# Tuning a minibinder against small ribosomal subunit protein uS5

Our target is small ribosomal subunit protein uS5: MQTGNVRDGKDNKRPPRKFNDRKKEEKLYEEKVVSIGRVTKVVKGGRRFSFAALVVVGDRNGNVGFGTGKASEVPDAIKKGIEDAKKNIVKVPMNGTTVPHTALGKFGAAKVFIRPAVEGTGIIAGGPVRAVLELAGIQDVLSKSLGSNSPINMVRATMAGLLSMRNIETVAQTRGKTSEEVLK

Our starting binder is: GEEEFIKAILRLAKFIRSYAELAARSGGYDREFKLEILRQLLNFLREIMEEFREYREEEERRRRQ

Folding the sequences together gives this model.
Amino acid sequence: MQTGNVRDGKDNKRPPRKFNDRKKEEKLYEEKVVSIGRVTKVVKGGRRFSFAALVVVGDRNGNVGFGTGKASEVPDAIKKGIEDAKKNIVKVPMNGTTVPHTALGKFGAAKVFIRPAVEGTGIIAGGPVRAVLELAGIQDVLSKSLGSNSPINMVRATMAGLLSMRNIETVAQTRGKTSEEVLK
Amino acid sequence: GEEEFIKAILRLAKFIRSYAELAARSGGYDREFKLEILRQLLNFLREIMEEFREYREEEERRRRQ
């Protein structure tokens, strides 16, 4: 069973026993822990142990986000990361099972090259990049991480790359009504 | 103190075992994801155990004064 850190009612087939069954806006997100870091603070009388978690969440339908959490125990850090990621969910442009076009996402020293792939290719990506692409709902894509291998910077670069992309409908809407001009 | 180290080690070890069980039930890239996280957690456990050893050596030095 694939798991995020803490989740409740995430599986399509698992009906959770919650009071929110009257409401329609409760969204189900999948979660992936991308990285765990360790932070140790020296306090009076000893050491204080902390962990930091980097988590990506998404609905595999264009909505994906990432977040971080810190706590004295790993499960709590992951739970906080999930909550933070849910606050940062954005809709990314997609073209069927792939991305609309090639882009180079950048954040700091991290660069992530993303390009469309034909149906059946699968996701060709390293760990942090793959988590974002997969949970966004992209099924066929080529990518290459260049530069920094920091997991959070790779996630941010991937998000920047995806958000920089445009599809034909988005371009037409931005320009107002010149869709027929785009054909040239 | 010593008790804080022991609690940190035990709690991390418990989570590592639990997460390893999830990885064993996973397949494909999901399993690879979990195995990478496990490797990171095992490294943290090793680091904390080394810090514990250093703490006990320092305590022993202080008792000899």
């Amino acid at each position: 069973m694939q798991t995020g850190n803490v989740r409740d009612g995430k599986d399509n087939k698992r009906p959770p026993r919650k009071f929110n069954d009257r409401k329609k806006e409760e969204k189900l997100y999948e979660e992936k822990v991308v990285s765990i870091g360790r932070v140790t603070k020296v306090v009076k009388g000893g050491r204080r142990f902390s962990f930091a978690a980097l988590v990506v969440v998404g609905d595999r339908n264009g909505n994906v986000g990432f977040g971080t959490g810190k706590a004295s125990e790993v499960p709590d850090a992951i739970k906080k990361g999930i909550e933070d990621a849910k606050k940062n969910i954005v809709k990314v442009p997609m073209n069927g099972t792939t991305v609309p076009h090639t882009a180079l996402g950048k954040f700091g020293a991290a660069k992530v090259f993303i390009r469309p792939a034909v149906e059946g290719t699968g996701i060709i990506a390293g760990g942090p990049v793959r988590a974002v692409l997969e949970l966004a709902g992209i099924q066929d894509v080529l990518s290459k991480s260049l530069g920094s291998n920091s997991p959070i910077n790779m996630v941010r670069a991937t998000m920047a790359g995806l958000l920089s992309m445009r599809n034909i409908e988005t371009v037409a809407q931005t320009r107002g009504k010149t869709s027929e001009e785009v054909l040239k | 103190g010593e008790e804080e180290f022991i609690k940190a080690i035990l709690r991390l070890a418990k989570f590592i075992r639990s997460y390893a069980e999830l990885a064993a039930r996973s397949g494909g890239y999901d399993r690879e994801f979990k195995l990478e996280i496990l490797r990171q957690l095992l490294n943290f456990l090793r680091e904390i155990m080394e810090e514990f050893r250093e703490y006990r050596e320092e305590e022993e030095r202080r008792r000899r004064q």

Every structure and outcome here is a computational prediction, with no experimental measurement behind it.

## 1. Positions 4 and 30

The p.Glu4Phe, p.Asp30Glu form of the binder is predicted to grip the target about as tightly as the parent, our best design so far. Phe4 settles against target Phe49, which Glu4 only grazed. Glu30 keeps the salt bridge to target Lys32 but sits near the target's own Glu30 and Glu134. Gains and repulsion may cancel, and we keep the parent.

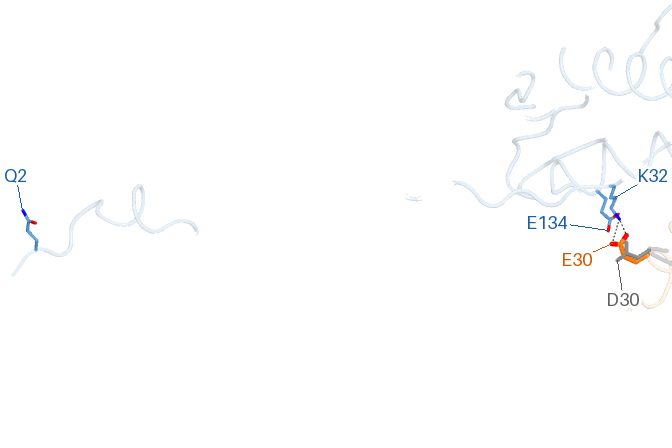
Here is p.Asp30Glu near target Lys32 and Glu134, with the old side chain gray, the new one orange and target residues blue. Only one of the repeated predictions is pictured each time, with dashes for its possible hydrogen bonds; the description keeps to bonds found in a majority of the models.

## 2. Positions 41 and 51

Now we make p.Leu41Met and p.Glu51Thr, and the predicted outcome is a steep decline. Met41 holds target Ile36 but lets go of Val74. Thr51 rests on target Phe49, giving up the salt bridges to Arg38 and Arg47. Losing that charge pairing is a plausible cause, though either mutation could contribute.

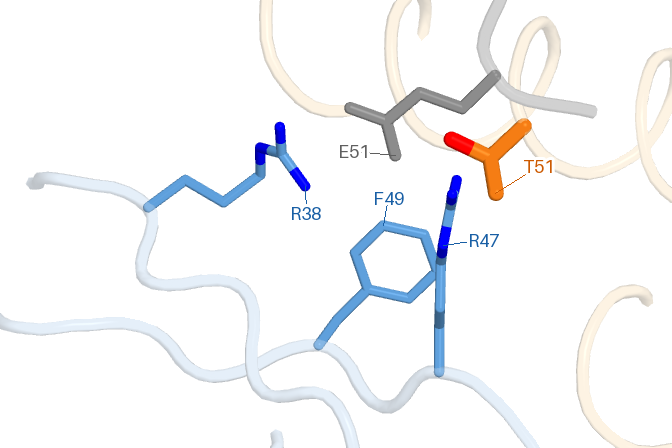
This is p.Glu51Thr beside target Arg38, Arg47 and Phe49.

## 3. Positions 1 and 12

Together, p.Gly1Leu and p.Leu12Phe leave a binder predicted to be weaker. Leu1 finds target Gly45, and Phe12 reaches beyond target Phe51 to Val74. Meanwhile, binder Leu41 loses Val74, and binder Gln40 loses its hydrogen bond to the target's Ile36 backbone. Perhaps the larger ring crowds its neighbors.

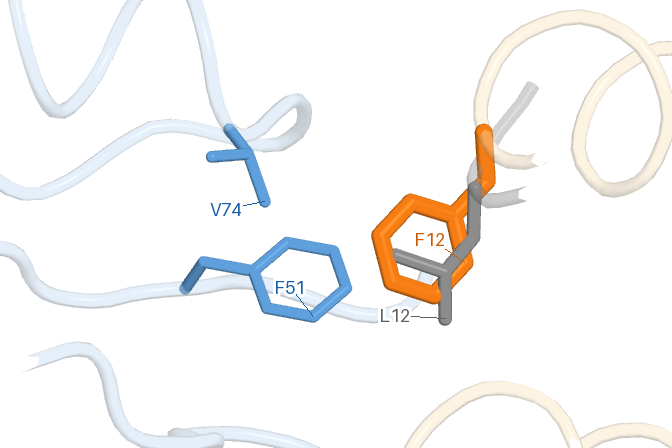
We see p.Leu12Phe with target Phe51 and Val74.

## 4. Positions 5 and 44

The p.Phe5Tyr, p.Phe44Tyr mutant is expected to hold on about as tightly as the parent. Both rings keep their packing, while Tyr5 adds a hydrogen bond to target Arg48 and Tyr44 one to the target's Ile36 backbone. Binder Gln40 loses its own bond to that backbone, so this may be largely an exchange. The parent stays.

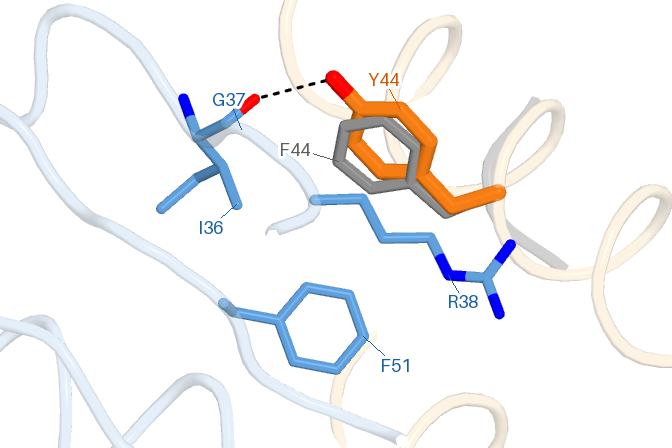
This view shows p.Phe44Tyr against target Ile36, Gly37, Arg38 and Phe51.

## 5. Positions 30 and 41

Next come p.Asp30Asn and p.Leu41Phe, and predicted binding falls sharply. The mutant has no reliable placement on the target, so we can reason only from the parent. Asn30 removes the charge that paired with target Lys32, and Phe41 may be too bulky where leucine met target Ile36 and Val74.

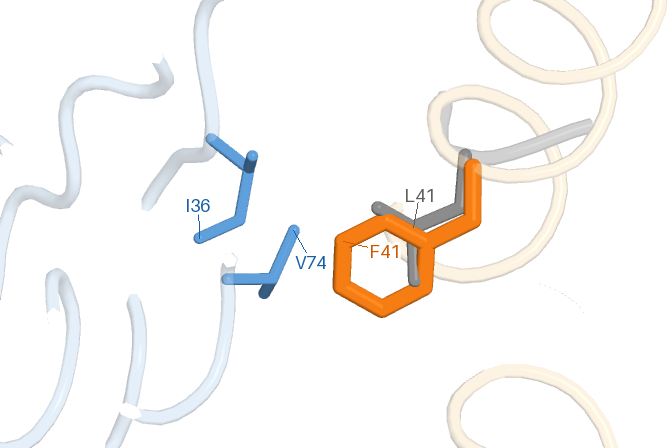
Here is p.Leu41Phe with target Ile36 and Val74.

## 6. Positions 11 and 15

With p.Arg11His and p.Phe15Met, we get a much weaker predicted binder, whose position on the target is uncertain. In the parent, Arg11 forms a salt bridge with target Glu73, and Phe15 covers target Val74, Pro75 and Ile78. Histidine is shorter and mostly neutral, and methionine lacks a broad ring, so both contacts could suffer.

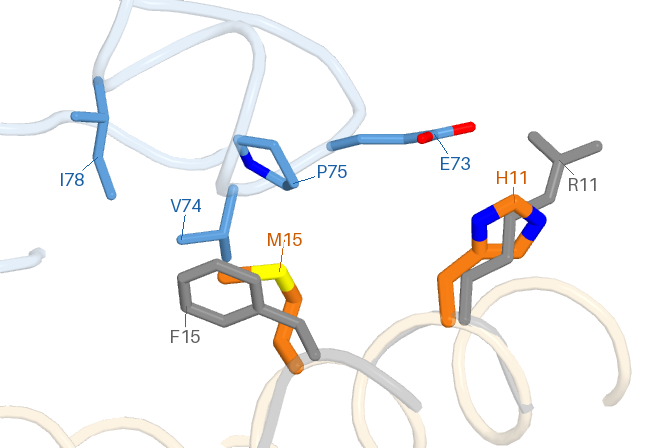
The p.Phe15Met, p.Arg11His mutant is laid onto the parent's pose, beside target Glu73, Val74, Pro75 and Ile78.

## 7. Positions 12 and 25

The p.Leu12Ala, p.Arg25Tyr form is predicted to grip far less tightly, and no convincing complex emerges. Binder Arg25 had no lasting target contact, whereas Leu12 leaned on target Phe51. Alanine may leave a gap there. Recalling mutant 3, we might infer that leucine is about the size this spot takes.

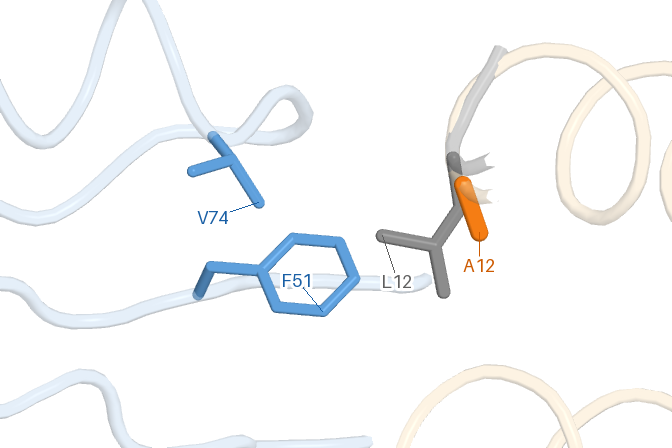
Here p.Leu12Ala is overlaid on the parent's pose, near target Phe51 and Val74.

## 8. Positions 25 and 34

We introduce p.Arg25Lys and p.Lys34Phe, and the computed result is a large decline, without a dependable binding mode. Neither original residue holds the target steadily, so the contacts don't explain this one.

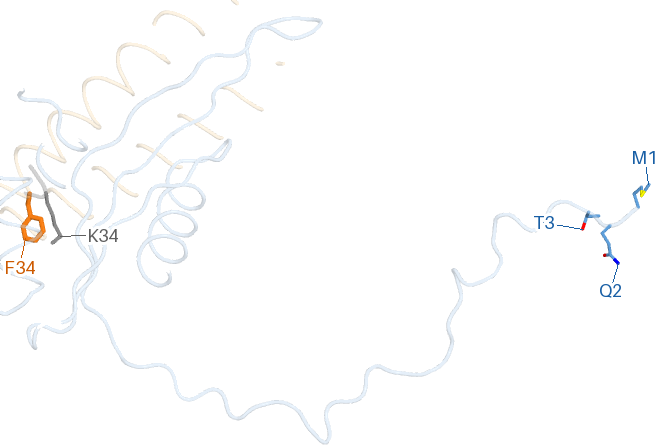
This is p.Lys34Phe with target Met1, Gln2 and Thr3.

## 9. Positions 34 and 41

The pair p.Lys34Arg and p.Leu41Gln makes for a weaker binder in the prediction. Arg34, like the lysine, makes no steady target contact. Gln41 hydrogen-bonds to the target's Ile36 backbone but loses Val74, while binder Gln40 loses its backbone bond and binder Phe44 slips off target Ile36 and Phe51. A polar amide probably suits this greasy patch poorly.

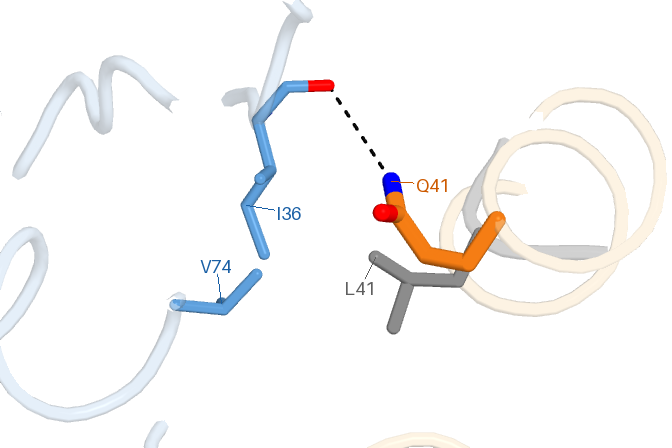
We see p.Leu41Gln beside target Ile36 and Val74.

## 10. Positions 33 and 37

The p.Phe33Leu, p.Ile37Val form is predicted to grip the target more tightly. Leu33 lies against target Lys32, where the ring had touched Gly127 and Ala131. Val37 keeps target Val33 and releases Ser35.

Now watch binder Tyr29. It gains packing on target Lys32 and hydrogen bonds to the backbones of target Gly127 and Ala131. The smaller side chains may give it room to settle, though we can't divide the credit. This mutant becomes the parent.

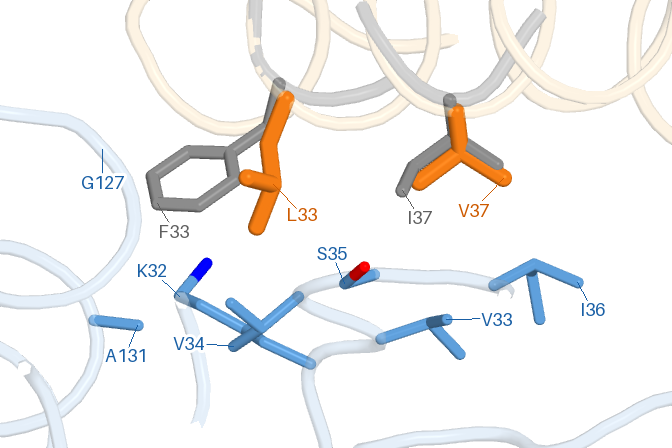
Here are p.Phe33Leu and p.Ile37Val, with target Lys32 through Ile36, Gly127 and Ala131.

## 11. Positions 15 and 51

On that new parent we make p.Phe15Met and p.Glu51Gln, and predicted binding drops steeply. The binder adopts a different pose. Met15 touches target Glu31, Val33 and Ile78, abandoning Val74 and Pro75, and neutral Gln51 has no steady partner in place of target Arg38 and Arg47. We may have removed an anchor from each helix.

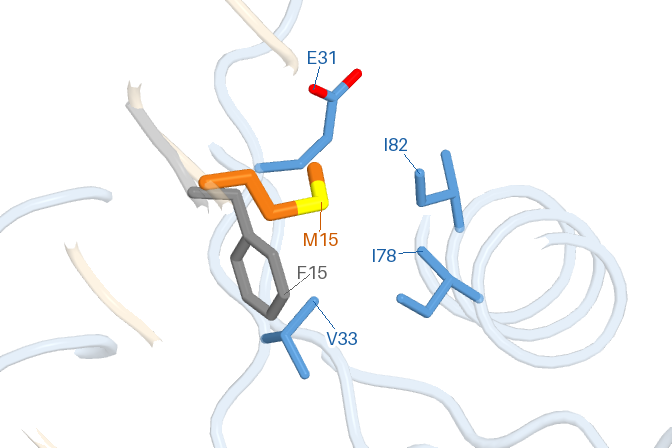
With the parent laid onto the mutant's pose, p.Phe15Met appears near target Glu31, Val33, Ile78 and Ile82.

## 12. Positions 15 and 37

Combining p.Phe15Ile and p.Val37Phe leaves a far weaker predicted binder that cannot be placed with confidence. Branched Ile15 may fail to cover target Val74, Pro75 and Ile78 as the ring did. Phe37 may also crowd the target strand where valine met Val33.

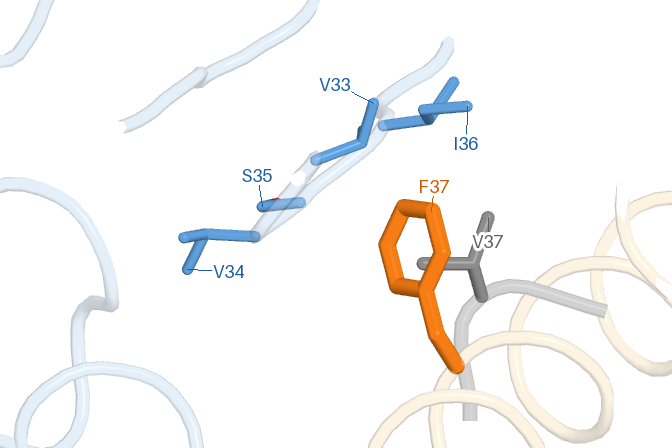
This is p.Val37Phe along target Val33 through Ile36.

## 13. Positions 15 and 40

The p.Phe15Lys, p.Gln40His mutant is expected to hold the target far less tightly, and its pose is unresolved. Lysine brings a charge to the nonpolar patch that Phe15 covered, which is probably costly. Histidine replaces the binder's hydrogen bond donor to the target's Ile36 backbone, with an effect we can't separate.

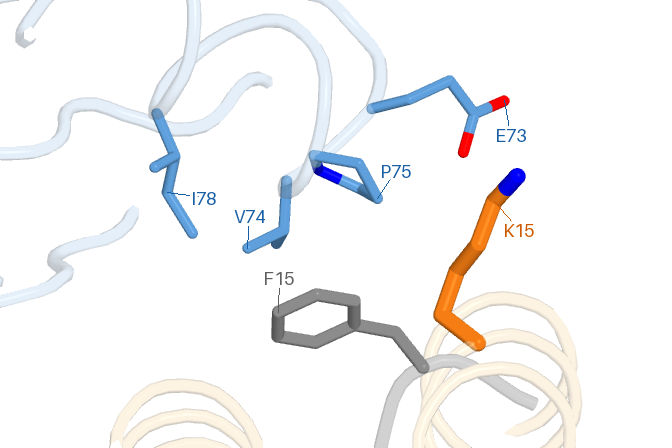
We see p.Phe15Lys with target Glu73, Val74, Pro75 and Ile78.

## 14. Positions 1 and 51

Now take p.Gly1Tyr and p.Glu51Asp: the predicted outcome is a large decline. Tyr1 only brushes target Gly45, and binder Leu12 loses target Phe51. Asp51 keeps the negative charge but scarcely reaches target Arg38 and Arg47, and the salt bridges disappear. This suggests that length matters here as well as charge.

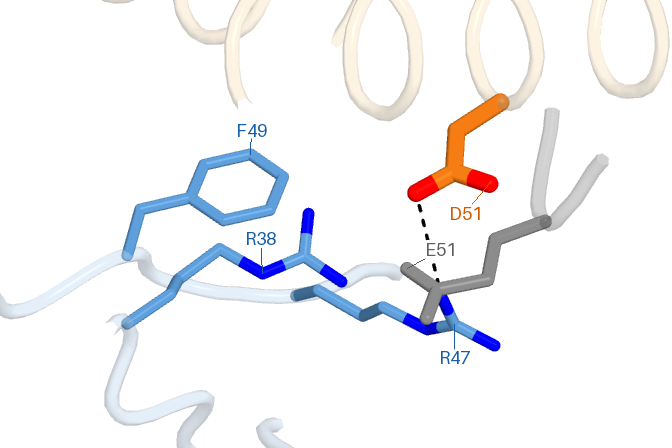
Here is p.Glu51Asp near target Arg38, Arg47 and Phe49.

## 15. Positions 40 and 44

Together, p.Gln40Arg and p.Phe44Glu give a binder predicted to be stronger. Arg40 gives up the hydrogen bond to target Ile36 and only skims that strand. Glu44 surrenders the ring's packing on target Ile36, Gly37 and Phe51, but engages Arg38 through packing, a salt bridge and a backbone hydrogen bond. Binder Val37 shifts from target Val33 to Ile36, and binder Leu41 releases target Val74.

Pairing with Arg38 is the likeliest reason for the gain, although neither mutation is tested alone. We keep both.

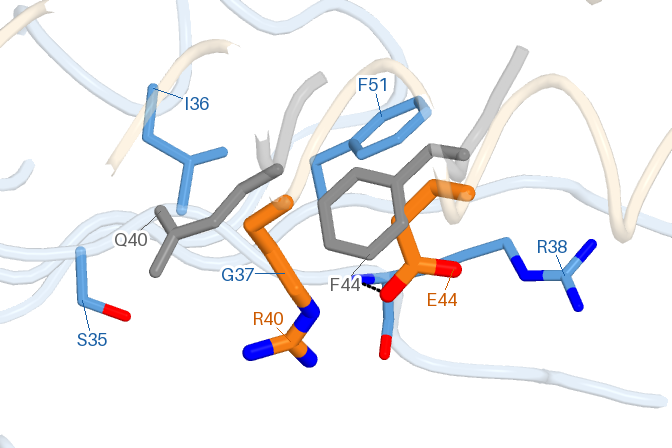
This view shows p.Phe44Glu and p.Gln40Arg beside target Ser35 through Arg38 and Phe51.

## What uS5 asks of a binder

Our best design is mutant 15, carrying p.Phe33Leu, p.Ile37Val, p.Gln40Arg and p.Phe44Glu. It has a confidently modelled interface and is predicted to bind far better than the start.

Its sequence is: GEEEFIKAILRLAKFIRSYAELAARSGGYDRELKLEVLRRLLNELREIMEEFREYREEEERRRRQ

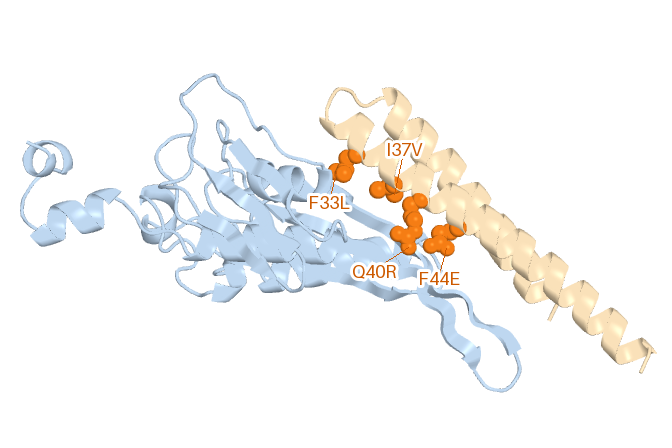
The final complex shows the target in pale blue, the binder in pale orange and the changed side chains as orange spheres.

Every mutant changes two positions, so advice on any single residue is an inference. On the binder's first helix, the predictions favor nonpolar contacts: Phe5 and Ala8 on target Phe49, a medium-sized Leu12 on target Phe51, and an aromatic Phe15 over target Ile36, Val74, Pro75 and Ile78. Beside them, binder Arg11 pairs with target Glu73.

On the second helix, they favor Tyr29 bonding to the backbone of target Gly127 and Ala131, with Asp30 and a modest Leu33 at target Lys32. Compact, nonpolar Val37 and Leu41 meet target Ile36. Glu44 and Glu51 supply negative charge to target Arg38, with binder Ile48 packing between them.

The predictions argue against replacing binder Phe15 or Leu41, resizing Leu12, adding bulk at position 37, and shortening or neutralizing Glu51. They favor fit and well-placed charge over simply adding contacts.